A glutamate on an exposed strand marks the centre of this site, with hydrophobic side chains and several aspartates nearby. It belongs to a cystatin domain-containing protein from the hookworm Ancylostoma ceylanicum.

Target sequence: MRTLIAVLALCALTYTKNCPKMIKKITQRKIDNVNTVAFVTVTNATEKGKKKVYDLLYETYFDVNDKPAPRQWSVRRTITIECDRVKLRVGDDYFLGCKSENTDCKFVRPYGDLTTTENKLLKLQ

Starting minibinder, 67 residues: GLRPRGGFLDRLEPYRDEFEAVVGDDEALYALYRRRFPDLAAESSPEVALKRVRRRLAILRRQRERQ

This is the structural model for those sequences.
Amino acid sequence: MRTLIAVLALCALTYTKNCPKMIKKITQRKIDNVNTVAFVTVTNATEKGKKKVYDLLYETYFDVNDKPAPRQWSVRRTITIECDRVKLRVGDDYFLGCKSENTDCKFVRPYGDLTTTENKLLKLQ
Amino acid sequence: GLRPRGGFLDRLEPYRDEFEAVVGDDEALYALYRRRFPDLAAESSPEVALKRVRRRLAILRRQRERQ
Repeated sequence: MRTLIAVLALCALTYTKNCPKMIKKITQRKIDNVNTVAFVTVTNATEKGKKKVYDLLYETYFDVNDKPAPRQWSVRRTITIECDRVKLRVGDDYFLGCKSENTDCKFVRPYGDLTTTENKLLKLQ
Repeated sequence: GLRPRGGFLDRLEPYRDEFEAVVGDDEALYALYRRRFPDLAAESSPEVALKRVRRRLAILRRQRERQ
């Protein structure tokens, strides 16, 4: 009985709602709060209740604070967003910052909204 | 800081001139995309694929202009 209770409590402690913020500027503080950053394209979107399920085509991973990124430039993944404050559009590009690859995500930044400074920071200019 | 690792931009760059030659022609561009990147073409609708390729070609143009 204690072993089962401990397992359930551990599962509850490891569950983190995936509810990133749609940010207006990528800053070093936001970069410091994540372990992965990726440039992604949304290829599909499905709603299941309060959850939004997106198919992502990963374009580029970034080295975050000089830590090597995964070497996967065309990896397809699905991300589930579990809140209403973020809505992604099919066909649009985003920068996605997460504690894990596609979970515990902290921010989303639309590519189309990047400033000149941000484009230079990301080496897109 | 952030530093990009390789990705689709690196795969697209060798074919840039070929893609630019047809960049305004939806049908030809999609056919070329399917031919060169069948793995990526399978992951999206034609509409999304064309939008994606055009944006990536624009990034490559800006990067070249900086050199």

Every structure and binding outcome here is computed, not measured. Each step edits the baseline, the best binder so far.

## Step 1: Two hydrophobic residues

The replacements are L to P at position 2 and I to A at position 59. L2 rests against target I31, V37, F62 and V64, and I59 against target F39, Y111 and L124. Predicted affinity falls sharply, and no reliable pose emerges. Proline may distort the binder's strand, while alanine may leave a gap.

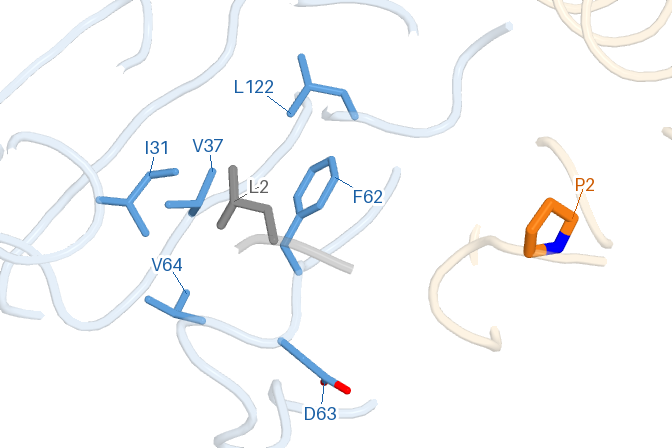
L to P at position 2, overlaid on the baseline pose, with the old side chain gray, the new orange, and target residues including I31 and F62 blue. Each close-up shows one of several predicted models, with close polar atoms joined by dashes; only those that persist from model to model count as bonds in the text.

## Step 2: Shorter side chains

Next come R to N at position 52, which pairs with target E59, and I to V at position 59, beside target F39. Computed binding goes far down, leaving the binder's placement uncertain. Lost charge pairing or thinner packing could be responsible.

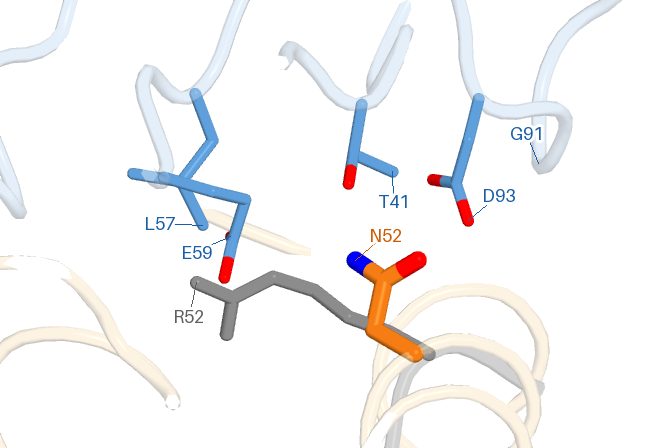
R to N at position 52, overlaid near target L57 and E59.

## Step 3: Late in the last helix

This step makes R to K at position 62 and Q to L at position 63. The originals hydrogen-bond to target Y111 and the K123 backbone, respectively. The variant is far inferior by the score and has no dependable pose. Both bonds may suffer, since lysine is shorter and leucine's side chain is nonpolar.

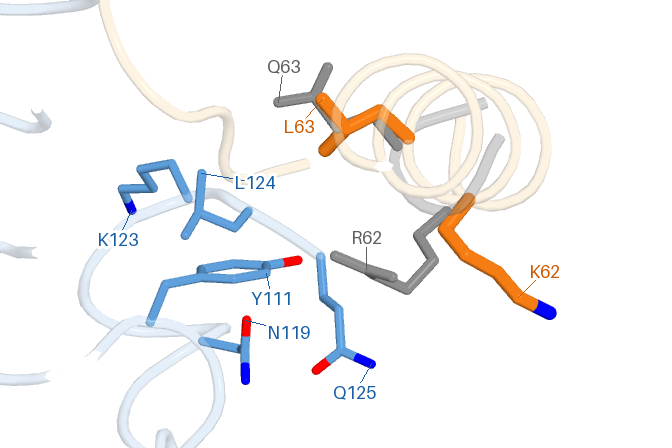
R to K at position 62 and Q to L at position 63, overlaid near target Y111 and K123.

## Step 4: Three rings and a serine

The binder's strand takes L to F at position 2, by target F62, and R to W at position 5, which pairs with target D63. With them come S to Y at position 44 and V to S at position 48, touching target T43 and G91. The set is predicted to weaken binding greatly. No clear pose results, and crowding is one possible cause.

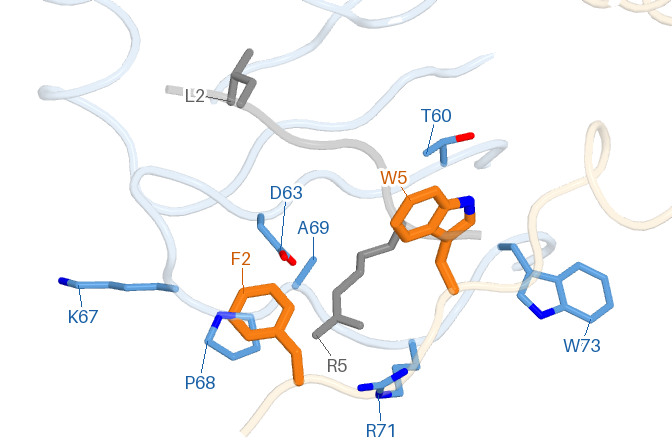
R to W at position 5 and L to F at position 2, overlaid with target D63, R71 and W73.

## Step 5: A ring and a charge reversal

Here the replacements are V to Y at position 48, against target G91, and R to E at position 66, bonded to the target's Q125 backbone. Predicted affinity drops steeply, with no trustworthy pose. Tyrosine may be too bulky, or glutamate may forfeit the backbone bond.

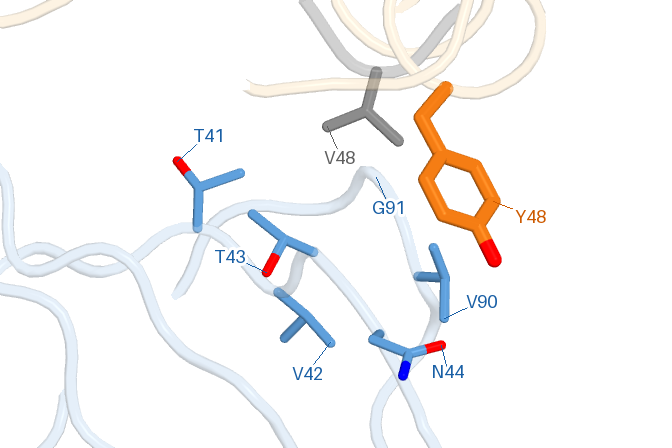
V to Y at position 48, near target T43 and G91.

## Step 6: Across the chain

L to V at position 2 and F to Y at position 8 alter residues touching target F62 and E59. D to N at position 39 and R to A at position 62 alter one grazing target S74 and one bonded to target Y111. Computed binding goes down heavily. Without a settled pose, the cause stays unclear.

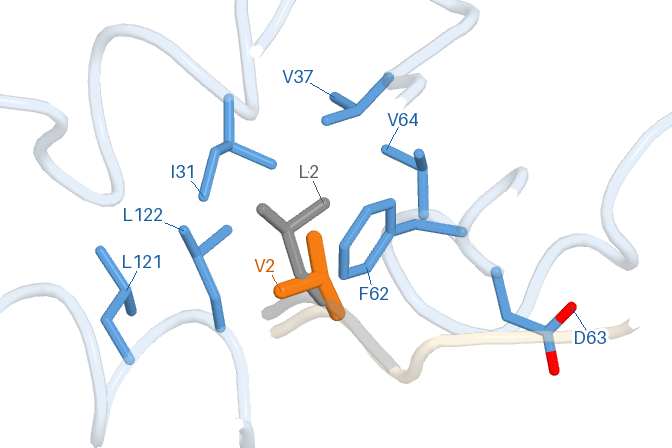
L to V at position 2, near target I31, V37 and F62.

## Step 7: Strand, loop and helix

This step combines P to Q at position 4, E to R at position 43, V to I at position 48 and E to A at position 65. P4 touches target F62 and K123, E43 pairs with target R76, V48 meets target G91, and E65 has no steady partner.

Predicted affinity rises, and all four enter the baseline. Q4 lies against target T60 and F62, and I48 adds target T43. R43 hydrogen-bonds to the target's L56 backbone, despite the like charge of target R77 nearby. That bond and fuller packing may help, though no replacement is isolated.

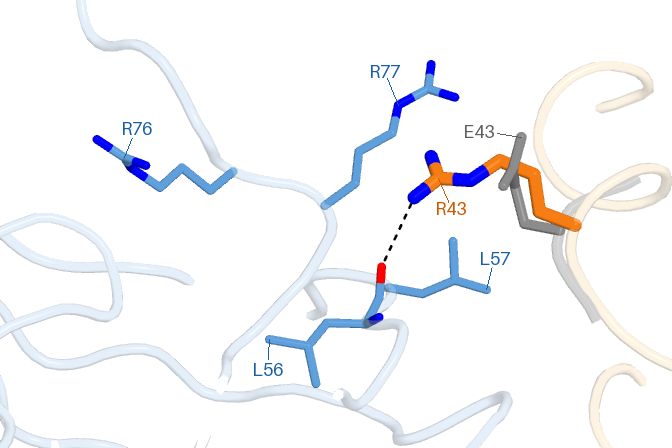
E to R at position 43, near target L56, R76 and R77.

## Step 8: Arginine in, arginine out

L to R at position 40, which skims target L57, accompanies R to G at position 55, which pairs with target D93. By the score, the result is much inferior, and its pose is unresolved. Glycine cannot form that salt bridge and may loosen the helix.

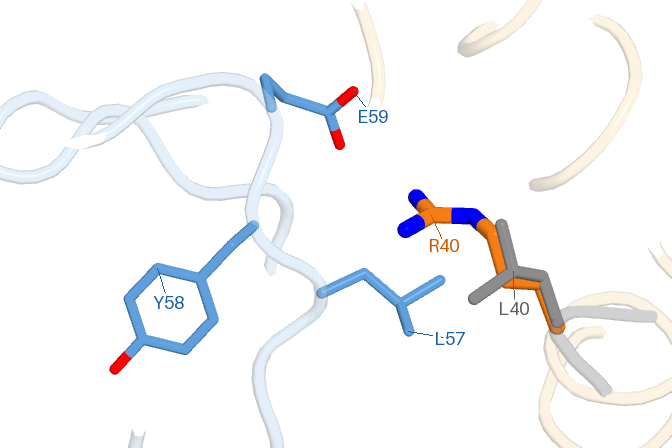
L to R at position 40, overlaid near target L57, Y58 and E59.

## Step 9: Four arginines

R to A at position 3 and R to F at position 52 change the partners of target D63 and E59. R to Y at position 43 and R to E at position 62 change those of target L56 and Y111. Computed binding plunges, with no credible pose. Shedding so much positive charge probably suits this acidic site poorly.

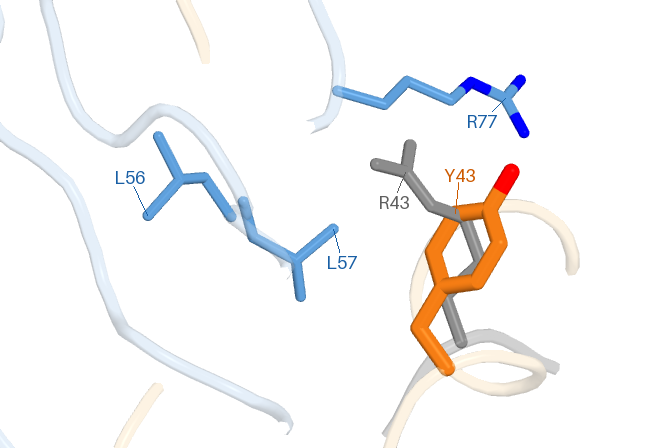
R to Y at position 43, overlaid near target L56, L57 and R77.

## Step 10: Methionine and aspartate

The pair is L to M at position 2, on the target's F62 patch, and R to D at position 62, bonded to target Y111. It is predicted to weaken binding. M2 keeps the patch and adds target K123, while D62 has no steady contact. The lost Y111 bond may matter, as may lost backbone bonds to target Y58 and E59.

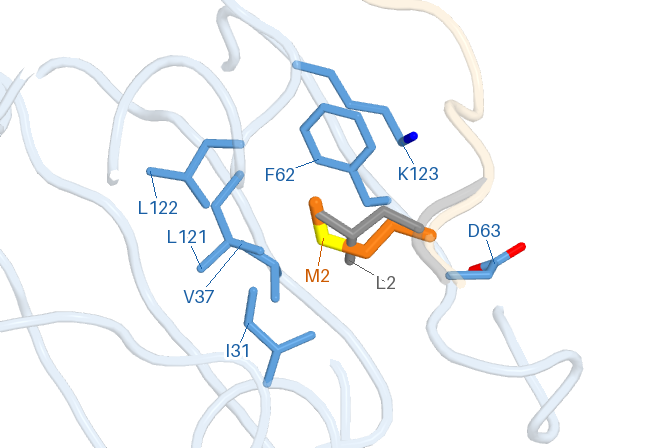
L to M at position 2, near target F62, L122 and K123.

## Step 11: Positions 16 and 39

R to I at position 16 and D to E at position 39 affect residues with no lasting target contact. The variant is superior by the score and becomes the baseline. Neither new residue engages the target, so contacts do not explain the gain.

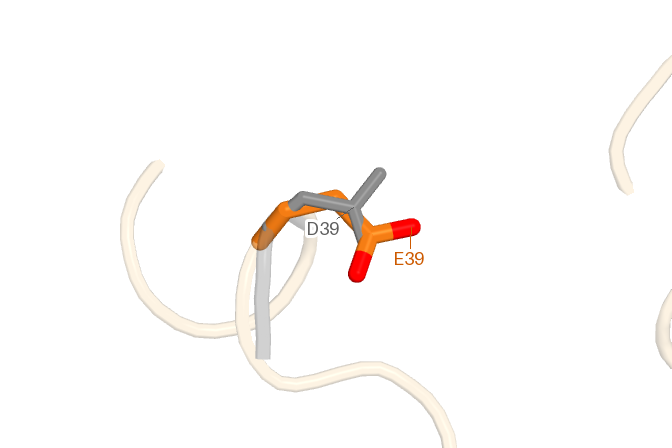
D to E at position 39, with no target residue close enough to draw.

## Step 12: Both flanks

L to Q at position 2 changes a contact with target F62, and S to R at position 44 and I to M at position 48 change contacts with target T43. K to Q at position 51 changes target D92's partner. Predicted affinity falls a long way, and the pose is indeterminate. Polar glutamine may fit the hydrophobic patch badly.

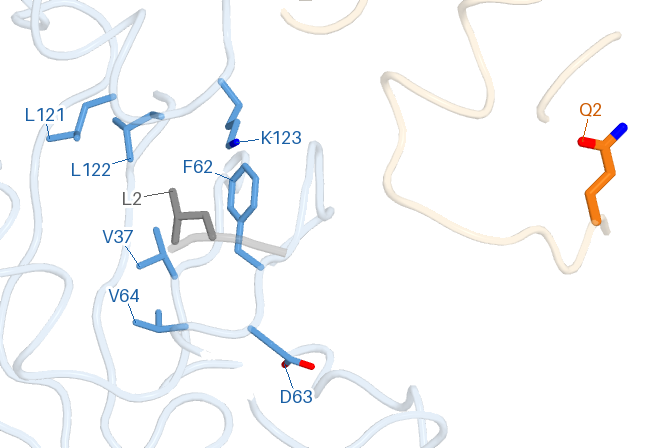
L to Q at position 2, overlaid near target V37, F62 and L122.

## Step 13: Around the strand's end

R to F at position 5, paired with target D63, comes with G to L at position 7, which brushes target Y58 to T60. Computed binding goes down sharply, without a convincing pose. The missing salt bridge or added bulk could explain it.

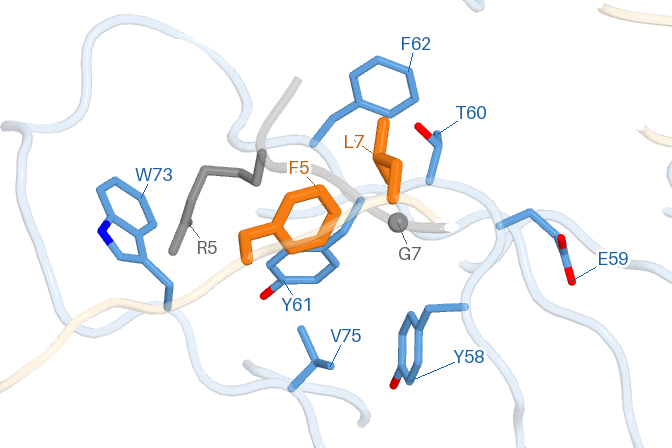
R to F at position 5 and G to L at position 7, overlaid near target T60, Y61 and W73.

## Step 14: Beside the glutamate

The replacements are F to M at position 8, backbone-bonded to target Y58 and E59, and R to F at position 56, which bridges target E59 and D93. They are predicted to weaken binding substantially. M8 reaches target W73, and F56 still touches target F39 and E59 but forms neither salt bridge. Covering an acid without balancing its charge is probably costly.

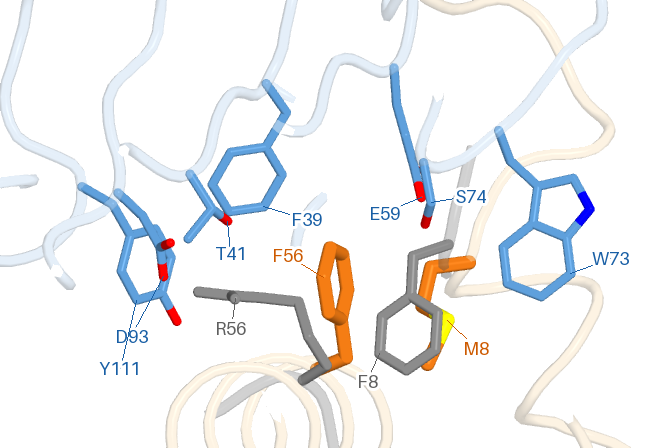
R to F at position 56 and F to M at position 8, near target E59, W73 and D93.

## Step 15: Shifting charges

F to L at position 8 and L to R at position 40 change residues by target E59 and L57. I to E at position 48 and R to A at position 55 change those meeting target T43 and D93. The design is far inferior by the score, with no firm pose. As in step 8, losing D93's partner may contribute, though both variants also carry R40.

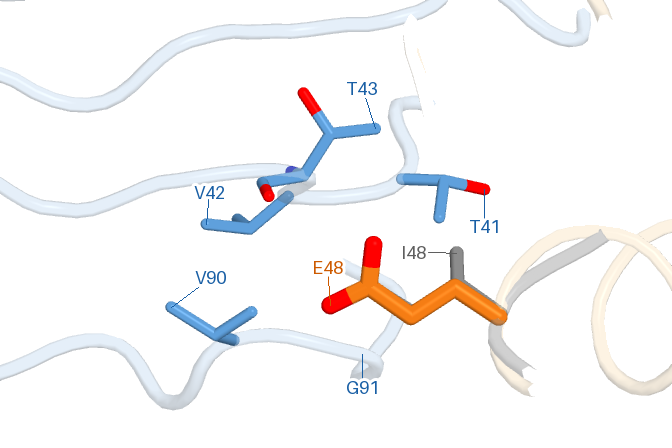
I to E at position 48, overlaid near target T43 and G91.

## Step 16: The strand and outlying positions

Q to M at position 4 replaces a residue hydrogen-bonded to target T60. I to Q at position 16, E to D at position 39 and A to E at position 65 involve no steady contacts. Predicted affinity falls markedly. M4 only grazes the target, and backbone bonds to target Y58 and Y61 disappear, suggesting looser strand pairing.

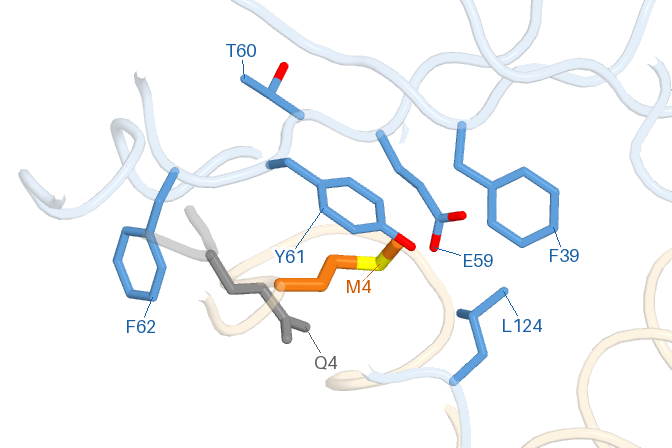
Q to M at position 4, near target T60, Y61 and F62.

## Step 17: Two prolines

A to P at position 42, in a loop, joins A to P at position 58, in the last helix. Neither alanine steadily touches the target. Computed binding goes up, and both join the baseline. The prolines add no contacts to explain this. Loop stiffening is conceivable, although proline usually strains a helix.

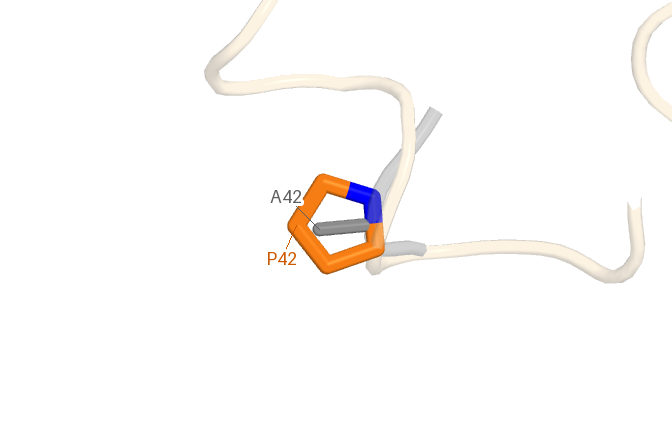
A to P at position 42, with no target residue close enough to draw.

## Step 18: Glycine in, glycine out

R to G at position 3, paired with target D63, accompanies G to M at position 7, lightly touching target Y58 to Y61. Predicted affinity falls steeply. G3 keeps its backbone bond but loses the salt bridge. M7 presses against that target stretch and W73, while binder G6 loses its bond to target Y61, so bulk may pry the strands apart.

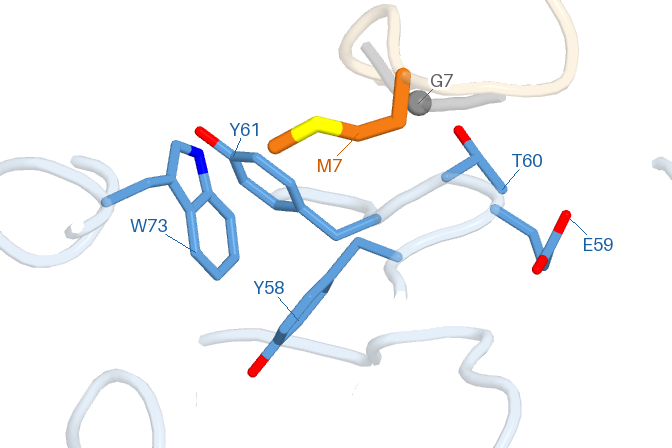
G to M at position 7, near target Y58, Y61 and W73.

## What this target wants

The best design comes from step 17 and also carries the replacements of steps 7 and 11. By the score, it is far superior to the start.

Final sequence: GLRQRGGFLDRLEPYIDEFEAVVGDDEALYALYRRRFPELAPRSSPEIALKRVRRRLPILRRQRARQ

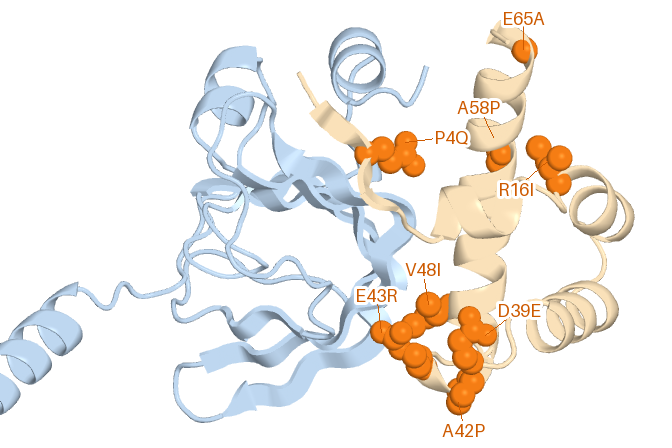
The final complex, with the target pale blue, the binder pale orange and side chains that differ from the start as orange spheres.

The predictions favor a binder whose opening residues pair backbone to backbone along target Y58 to N65. Leucine at position 2 fills the F62 patch, glutamine at 4 bonds to target T60, and arginines at 3 and 5 meet target D63. They also favor arginines at 52, 55 and 56 facing target E59 and D93, another at 43 reaching the target backbone, and isoleucines at 48 and 59 for packing.

Because replacements always come in groups, these individual roles are inferences. The pattern argues against removing the arginines that face acids, adding bulk at binder G7, or trimming the hydrophobic side chains at positions 2 and 59.